An isoleucine on a strand of the target, a membrane lipoprotein from Gammaproteobacteria, meets both the framework and the CDR3 loop of the starting nanobody. Around it lie further strand residues, a polar loop and part of a helix. All structures and binding outcomes described here are computed, and none comes from an assay.

Target sequence: MSVQKPMTLRKIPSIALAITLYGMLSACAGAPLPPADNGASRAVAVPAGDGLLLERLRASLRARGWALMSYDANALEQNRAYNGLARQAKYRLTLSEDRIGNCQDGMPSFLYNAAVIENLNGHVVFALTGANCLDTTISRFEAGLDRNDLQVPRIGAGG

Starting binder sequence: QLQLQESGPGLVKPSETLSLTCTVSGGSVSTSGYSWGWIRQPPGKGLEWIGDINDSGTTKYNPSLENRVTISVDTSKNQFSLKLSSVTAADTAVYYCARLAIKPSDDPDSYVRGQGTLVTVSS

Here is the predicted structure of the unmutated complex.
């Protein structure tokens, strides 16, 4: 399932390459796309930090086979380093979480905005906003992961 | 339909007690399944939970404030209130009252917040 960005990843035909041998291929080749890759295709970048909701969302991603790496959301925006992040992780999680109260089970409730975004093209795979008890928030996030098939395939420990 | 409205002084002197009241309309502070709470936002910062009182009368407070905070309910006036003692300039913030459902729920009415009132602590 190729999500085709017709920007174009054009392989240059051999004949055109031969005719424009000089510099045009070099100019076109100056911005390599991230490799399909090892590790990056199975990684999600998650915000740095130690918030309770963030920790539980990390656990949901790990349970689905994702390798996690940390990123600093402010540095990413300030440095516009999205292409570098795409080489390291296919997706990123964005999250704001504010504790707003407590639920009857003793767990906190949060006001939150969360999204899973594909790093290469900025496509938001899904987003959630809400104000819920921790367990409801986790269930909504996991439903979003599952509805969008955001899991690493378990191909073949034996097979 | 449910509305929450904060009221109280907009200016409080250092060392005094900040006192706010939330008036509830379109519903009752006695309704089971909810807690009633206070949240604040200092200028340029995120939200900070202050505390809440649940439908059995149990209070919980943010540990960083708990020595200075009292939340109470007046059912006859359909109100709940915040007192924060010994204030300093660090307590300057927009203060919000809120109702939260205390059971897990996807209901959009699980969190209802007032419009907020600015309280400035200044000499």
């Amino acid at each position: 399932m190729s999500v085709q960005k017709p920007m174009t990843l054009r392989k240059i035909p051999s004949i055109a390459l031969a005719i424009t041998l000089y510099g045009m291929l070099s100019a076109c080749a100056g911005a390599p796309l991230p490799p399909a890759d090892n590790g990056a295709s199975r990684a999600v970048a998650v915000p740095a930090g130690d918030g309770l909701l963030l920790e539980r969302l990390r656990a949901s991603l790990r349970a689905r086979g994702w390798a996690l790496m940390s990123y600093d959301a402010n540095a990413l925006e300030q440095n516009r380093a999205y292409n570098g992040l795409a080489r390291q992780a296919k997706y990123r999680l964005t999250l704001s979480e504010d504790r707003i109260g407590n639920c009857q089970d003793g767990m906190p409730s949060f006001l939150y905005n969360a999204a899973v975004i594909e790093n290469l093209n900025g496509h938001v795979v899904f987003a959630l906003t809400g104000a819920n008890c921790l367990d409801t928030t986790i269930s909504r996030f996991e439903a979003g992961l599952d509805r969008n098939d955001l899991q690493v395939p378990r191909i073949g420990a034996g097979g | 339909q449910l509305q929450l409205q904060e009221s109280g002084p907009g200016l409080v002197k250092p060392s005094e007690t900040l006192s706010l009241t939330c008036t509830v309309s379109g519903g009752s502070v006695s309704t089971s399944g909810y807690s009633w709470g206070w949240i604040r936002q200092p200028p340029g910062k995120g939200l900070e939970w202050i505390g809440d009182i649940n439908d059995s009368g149990t209070t919980k407070y943010n540990p960083s404030l708990e020595n200075r905070v009292t939340i109470s309910v007046d059912t006859s006036k359909n109100q709940f209130s915040l007192k924060l003692s010994s204030v300093t300039a660090a307590d300057t913030a927009v203060y919000y009252c809120a109702r939260l459902a205390i059971k897990p729920s996807d209901d959009p009415d699980s969190y209802v917040r007032g419009q907020g009132t600015l309280v400035t602590v200044s000499s």

Numbering is sequential along each chain and follows no antibody scheme. Binder framework residues Ile39, Leu47 and Trp49 cover the target strand from Asp98 to Asn102, which includes that isoleucine, Ile100. In CDR2, Asp52 and Lys60 meet target Asn102, while CDR3 reaches target Gln104, Ala131 and Asn132. Each round modifies the best design so far, called the template.

Round 1 changes leucine 100 to proline, alanine 101 to proline and tyrosine 111 to phenylalanine, all in CDR3. Beforehand, Leu100 rests on target Gly101 and Ser109, Ala101 grazes target Cys103 and Cys133, and Tyr111 covers target Ile100 and Ala131. In terms of predicted binding, these substitutions make the binder far superior to the starting design, and the variant becomes the template. Pro101 now fits against target Ile100, Ser109, Ala131 and Asn132, Pro100 keeps only target Gly101, and Phe111 retains the tyrosine's partners. Fuller packing and a stiffer loop may explain the gain, although no substitution is tested alone.

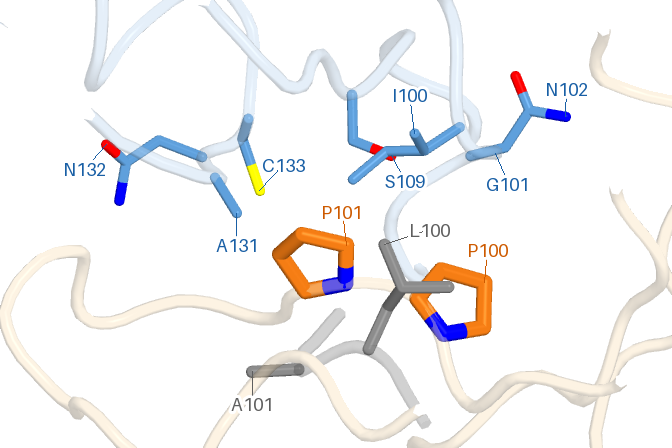
Alanine 101 to proline and leucine 100 to proline near target Ile100, Gly101 and Ala131, with old side chains gray, new ones orange and target residues blue. Throughout, dashed lines are the polar contacts of just the one model drawn; a bond that most other predictions lack is treated as absent in the text.

Round 2 changes isoleucine 102 to valine, lysine 103 to arginine and serine 105 to arginine in CDR3. In the template, Ile102 touches target Gln104, Lys103 pairs with target Asp105 and Asp135 while lying against Cys133, and the Ser105 backbone hydrogen-bonds to target Asn132. The variant's predicted affinity rises above the template's, and all three are carried forward. Val102 contacts target Cys103, Arg103 meets target Gln104 and keeps the Asp135 salt bridge, and Arg105 has no steady partner. Binder Asp106 gains hydrogen bonds to target Asn132 and the Cys133 backbone, so the benefit may come from a resettled loop.

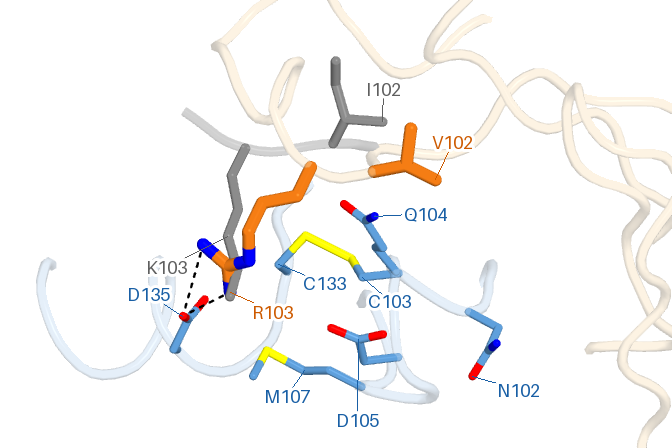
Lysine 103 to arginine and isoleucine 102 to valine, with target Cys103, Gln104 and Asp135.

Round 3 changes arginine 103 to leucine, replacing the side chain that bridges to target Asp135. Of the two designs, neither is predicted to be the better binder, and the template stays. Leu103 lies against target Gln104 and Cys133, and binder Asp106 is no longer close to the like charge of target Asp135. Added packing and reduced repulsion plausibly offset the lost salt bridge.

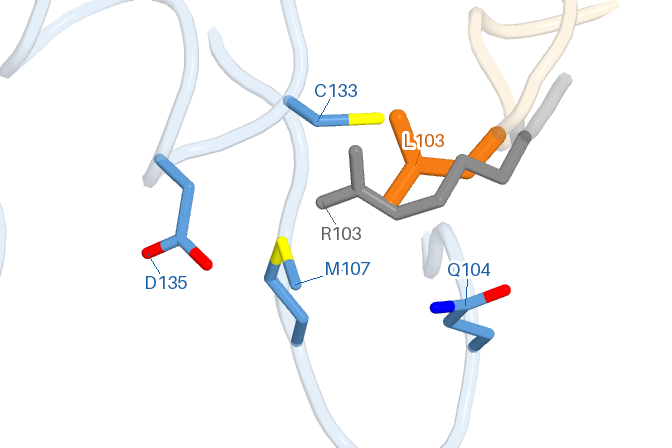
Arginine 103 to leucine, with target Gln104, Cys133 and Asp135.

Round 4 changes valine 102 to isoleucine, serine 110 to aspartate and phenylalanine 111 to tyrosine. Val102 sits on target Cys103, Ser110 brushes target Ala131, and Phe111 covers target Ile100 and Ala131. The substitutions are predicted to make the binder far inferior to the template. Ile102 and Asp110 find no steady partners, Tyr111 keeps the ring's contacts, and binder Leu47, Lys60 and Pro100 each lose a contact with the target strand. Extra polarity beside a nonpolar patch may be costly, as may extra bulk at position 102.

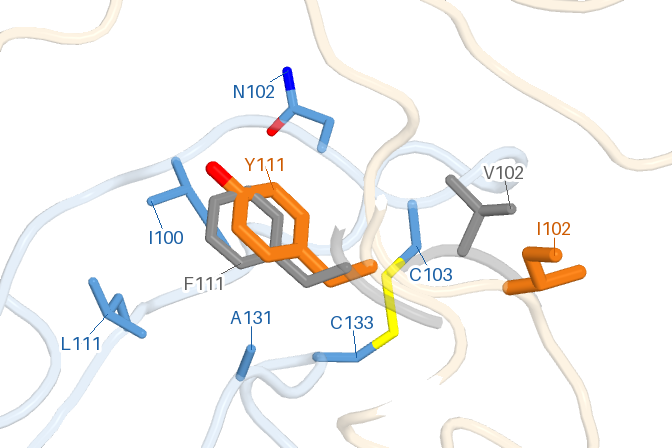
Phenylalanine 111 to tyrosine and valine 102 to isoleucine, with target Ile100, Cys103 and Ala131.

Round 5 changes valine 102 to isoleucine, arginine 103 to glutamate and aspartate 106 to glutamate. The first two contact target Cys103, Gln104 and Asp135, while Asp106 hydrogen-bonds to target Asn132, Thr136 and the Cys133 backbone. The variant's computed affinity sinks below the template's. Glu103 picks up hydrogen bonds to target Cys133 and Thr136, but Ile102 and Glu106 disengage. The new bonds apparently do not repay those lost.

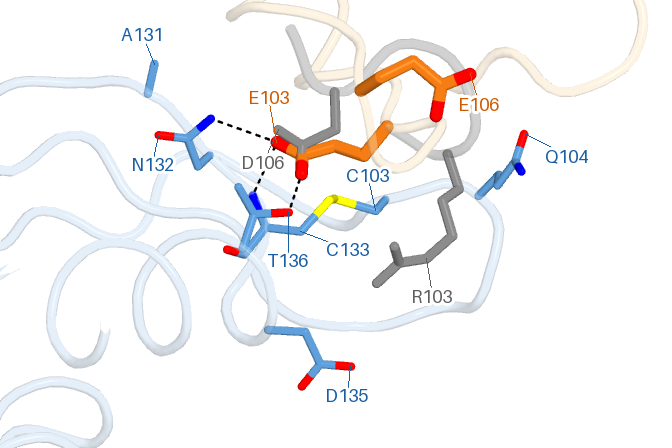
Arginine 103 to glutamate and aspartate 106 to glutamate, with target Asn132, Cys133, Asp135 and Thr136.

Round 6 changes arginine 103 to glutamate alone, reversing the charge beside target Gln104 and Asp135. Of the two, the better predicted binder is the template. Glu103 only skims target Cys133, and binder Asp106 loses contacts with target Asn132 and Cys133. Since uncharged leucine is tolerated here, the likely penalty is the arrival of another acid near target Asp135.

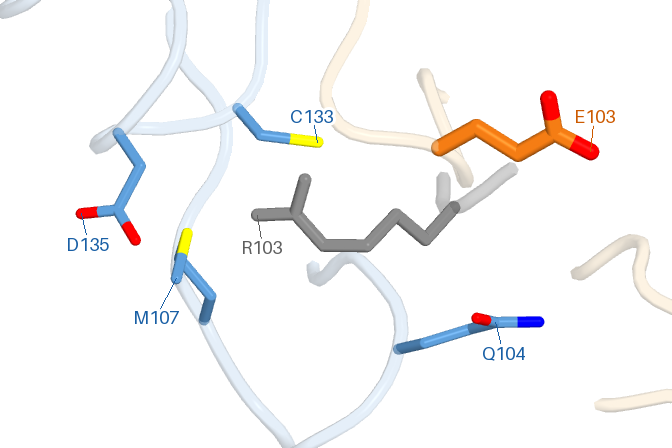
Arginine 103 to glutamate, with target Gln104, Cys133 and Asp135.

Round 7 changes aspartate 52 to glutamine, proline 101 to isoleucine and valine 102 to tyrosine. Asp52 hydrogen-bonds to the backbone of target Asn102, Pro101 nestles between target Ile100 and Ala131, and Val102 touches target Cys103. In modelled binding, the substitutions leave the binder far inferior to the template. The variant cannot be placed reliably on the target, perhaps because three larger side chains crowd the interface.

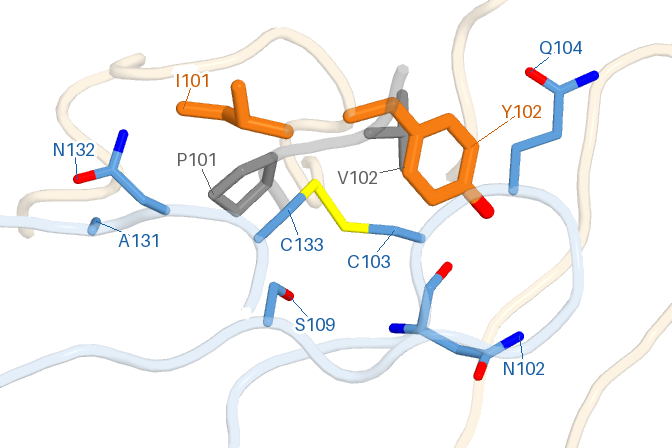
Proline 101 to isoleucine and valine 102 to tyrosine, overlaid on the template's pose near target Cys103, Ser109 and Ala131.

Round 8 changes only aspartate 52 to leucine, at the CDR2 hydrogen bond to target Asn102. The variant's predicted affinity falls far below the template's. Leu52 settles against target Ile100, the binder shifts, and framework residues Ile39 and Leu47 lose their hold on target Ile100 and Asp98. Leucine's side chain cannot form hydrogen bonds, which suggests that the aspartate's bond helps keep the binder aligned on the strand.

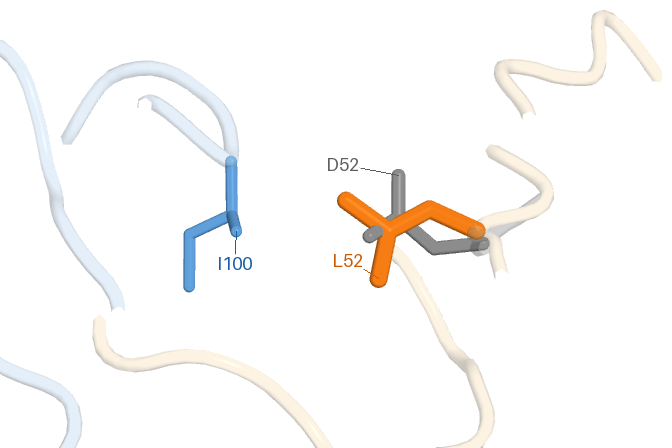
Aspartate 52 to leucine beside target Ile100, with the template overlaid on the new pose.

Round 9 changes valine 102 to isoleucine, arginine 103 to glutamate and phenylalanine 111 to tyrosine, whose target partners include Cys103, Asp135 and Ile100, respectively. The better binder of the two is predicted to be the template, by a wide margin. No dependable arrangement emerges for the variant. Glu103 is unfavorable alone, and the other substitutions may deepen the loss.

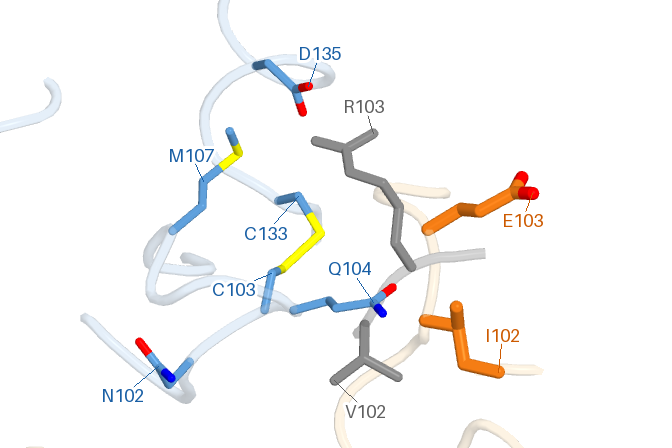
Arginine 103 to glutamate and valine 102 to isoleucine, overlaid on the template's pose near target Cys103, Gln104 and Asp135.

Round 10 changes aspartate 52 to tyrosine, aspartate 106 to leucine and phenylalanine 111 to tyrosine. The aspartates hydrogen-bond to target Asn102, Asn132, Cys133 and Thr136, and the ring lies on target Ile100 and Ala131. These substitutions are expected to make binding far weaker than the template's. The variant's position is uncertain, but removing both hydrogen-bonding carboxylates is a plausible cause.

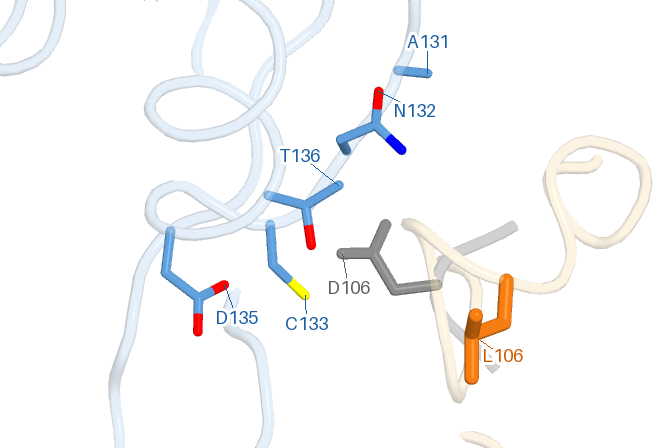
Aspartate 106 to leucine, overlaid on the template's pose near target Asn132, Cys133 and Thr136.

Round 11 changes proline 100 to leucine, arginine 103 to glutamate and phenylalanine 111 to tyrosine, at contacts with target Gly101, Asp135 and Ile100, respectively. Computed affinity drops far below the template's. The model offers no trustworthy contacts to explain this, although a looser loop could compound the charge reversal.

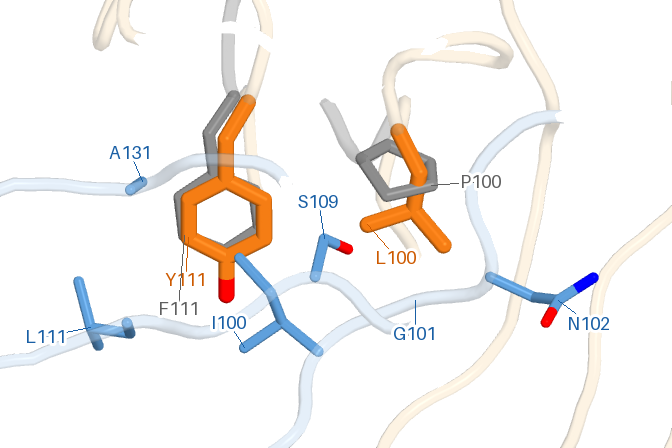
Phenylalanine 111 to tyrosine and proline 100 to leucine, overlaid on the template's pose near target Ile100, Gly101 and Ala131.

Round 12 changes valine 102 to isoleucine, arginine 103 to serine and aspartate 106 to phenylalanine. Together the original residues engage target Cys103, Gln104, Asn132, Cys133, Asp135 and Thr136. Of the two, the template is by far the better predicted binder. Ile102 and binder Pro104 gain backbone hydrogen bonds, but Ser103 makes only glancing contact and Phe106 has no steady partner. Losing the salt bridge and the aspartate's bonds probably outweighs those gains.

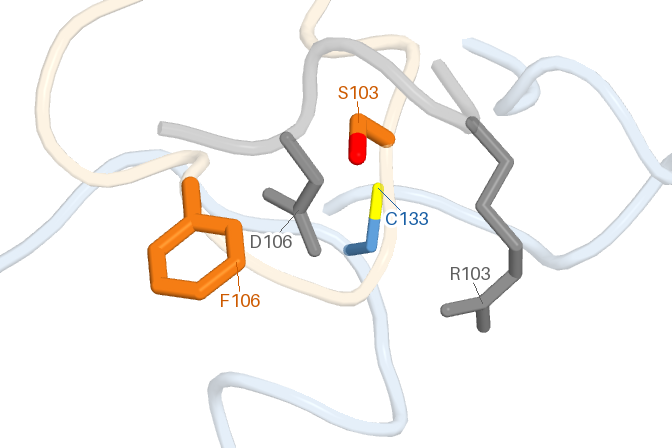
Aspartate 106 to phenylalanine and arginine 103 to serine near target Cys133, with the template overlaid on the new pose.

Round 13 changes arginine 103 to tyrosine, aspartate 106 to serine and phenylalanine 111 to methionine. The first two reach the target helix at Asp135 and Thr136, and the third spans target Ile100 and Ala131. In predicted binding, the variant is far inferior to the template. Tyr103 leans on target Asp135, Ser106 disengages, and Met111 keeps only target Ile100. Polar and nonpolar losses probably both contribute.

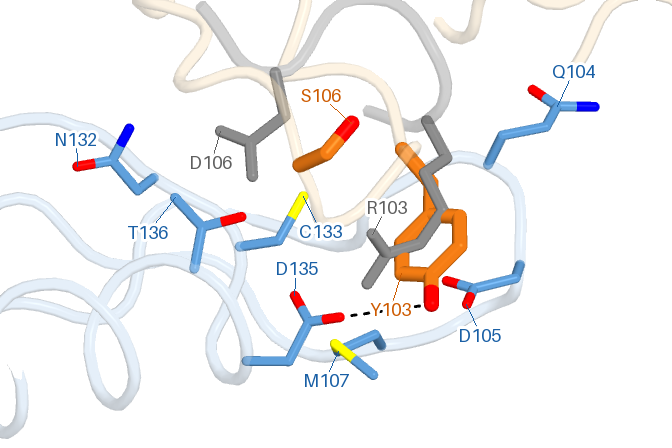
Arginine 103 to tyrosine and aspartate 106 to serine, with target Asn132, Asp135 and Thr136.

Round 14 changes proline 101 to alanine, aspartate 106 to serine and serine 110 to isoleucine. All three adjoin the target strand carrying Ala131 and Asn132, though Ser110 touches it only lightly. The variant's expected affinity sinks far below the template's. Its placement is unresolved, so lost proline packing and lost aspartate bonds remain only candidate causes.

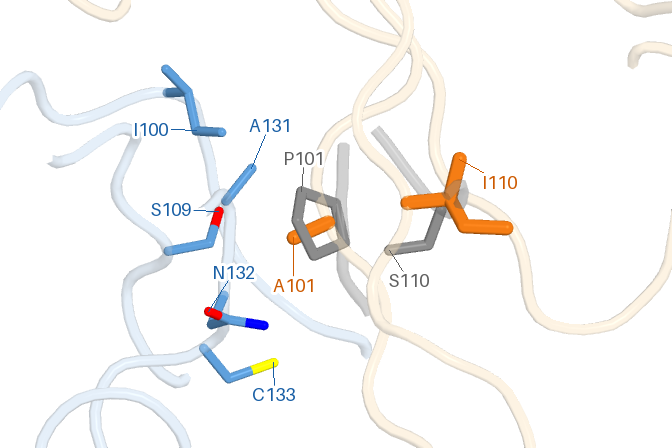
Proline 101 to alanine and serine 110 to isoleucine, with target Ile100, Ala131 and Asn132.

Round 15 changes lysine 60 to threonine in CDR2, where the lysine lies against target Asn102. Of the two, the better predicted binder is the variant, which becomes the template. Thr60 keeps the same partner, and the contact changes appear in CDR3. Binder Val102 gains packing and a backbone hydrogen bond with target Gln104, and binder Pro104 meets target Asp105. Meanwhile, binder Arg103 loses its salt bridge and Asp106 releases target Asn132. The shorter side chain may let the binder seat differently, but its own contact does not explain the gain.

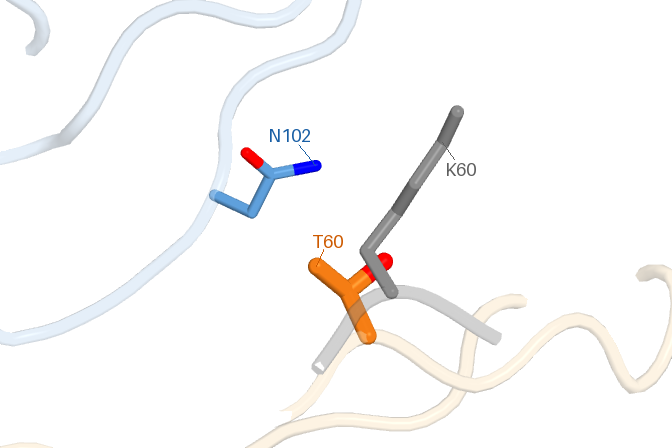
Lysine 60 to threonine, with target Asn102.

Round 16 changes aspartate 52 to histidine, valine 102 to leucine and aspartate 106 to threonine. Asp52 and Val102 bond to the target backbone at Asn102 and Gln104, whereas Asp106 now only grazes target Thr136. The substitutions are predicted to make the binder far inferior to the template. No reliable complex results, and the loss of Asp52 is a reasonable suspect given round 8.

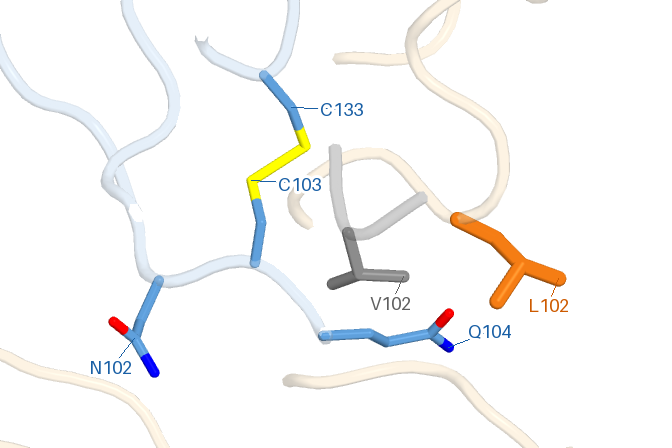
Valine 102 to leucine, overlaid on the template's pose near target Cys103 and Gln104.

Round 17 changes aspartate 55 to serine in CDR2, with valine 102 to isoleucine and proline 104 to glycine. Asp55 has no steady partner, Val102 holds target Gln104, and Pro104 touches target Asp105 and bonds through its backbone to target Thr136. The variant's modelled affinity falls below the template's. Ser55 remains unengaged, Ile102 and Gly104 make only slight contact, and binder Arg105 loses a salt bridge to target Asp135, although Arg103 gains one to target Asp105. A more flexible, less well seated loop may be responsible.

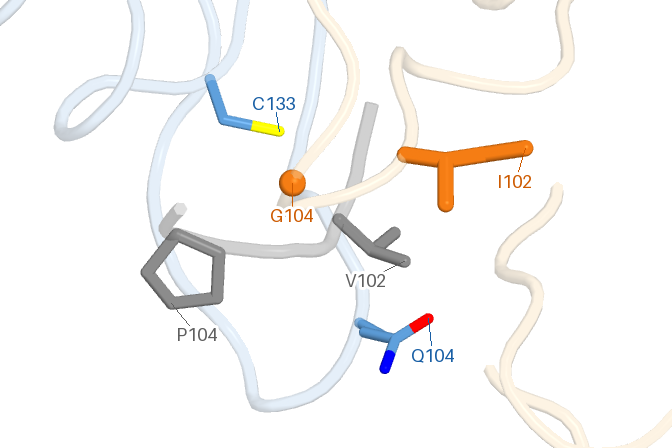
Proline 104 to glycine and valine 102 to isoleucine near target Gln104 and Cys133, with the template overlaid on the new pose.

The best design overall is the round 15 variant, which also carries the substitutions of rounds 1 and 2. It is predicted to bind far better than the starting nanobody, and its interface is modelled with confidence.

Final binder sequence: QLQLQESGPGLVKPSETLSLTCTVSGGSVSTSGYSWGWIRQPPGKGLEWIGDINDSGTTTYNPSLENRVTISVDTSKNQFSLKLSSVTAADTAVYYCARPPVRPRDDPDSFVRGQGTLVTVSS

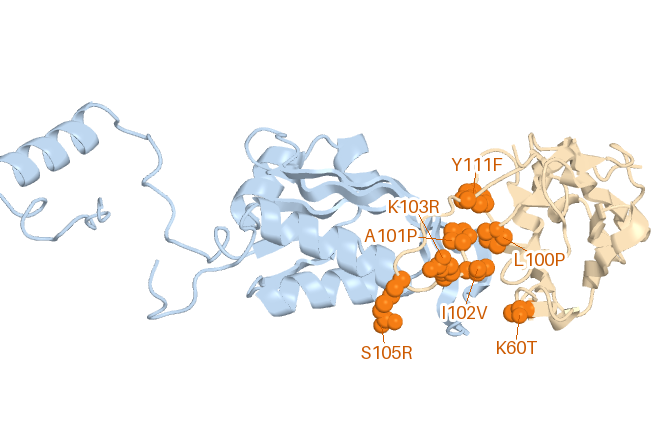
The final complex, with the target pale blue, the binder pale orange and side chains that differ from the start as orange spheres.

The predictions favor a binder that surrounds target Ile100 with nonpolar side chains, here Ile39, Trp49, Pro101 and Phe111, and secures the same strand through hydrogen bonds from Asp52 and the Leu47 backbone. Single substitutions support aspartate over leucine at binder position 52 and threonine over lysine at 60. Grouped substitutions point less directly to a compact, stiff CDR3, with prolines at 100, 101 and 104 and valine at 102, whose backbone bonds to target Gln104 and Thr136. Near the target's acidic Asp105 and Asp135, binder position 103 accepts arginine or leucine, and Arg105 supplies the final salt bridge. The predictions disfavor glutamate at 103 and every tested variant lacking Asp52. Larger residues at 102, tyrosine at 111 and replacements for Asp106 also warrant caution, although each is tested only alongside other substitutions.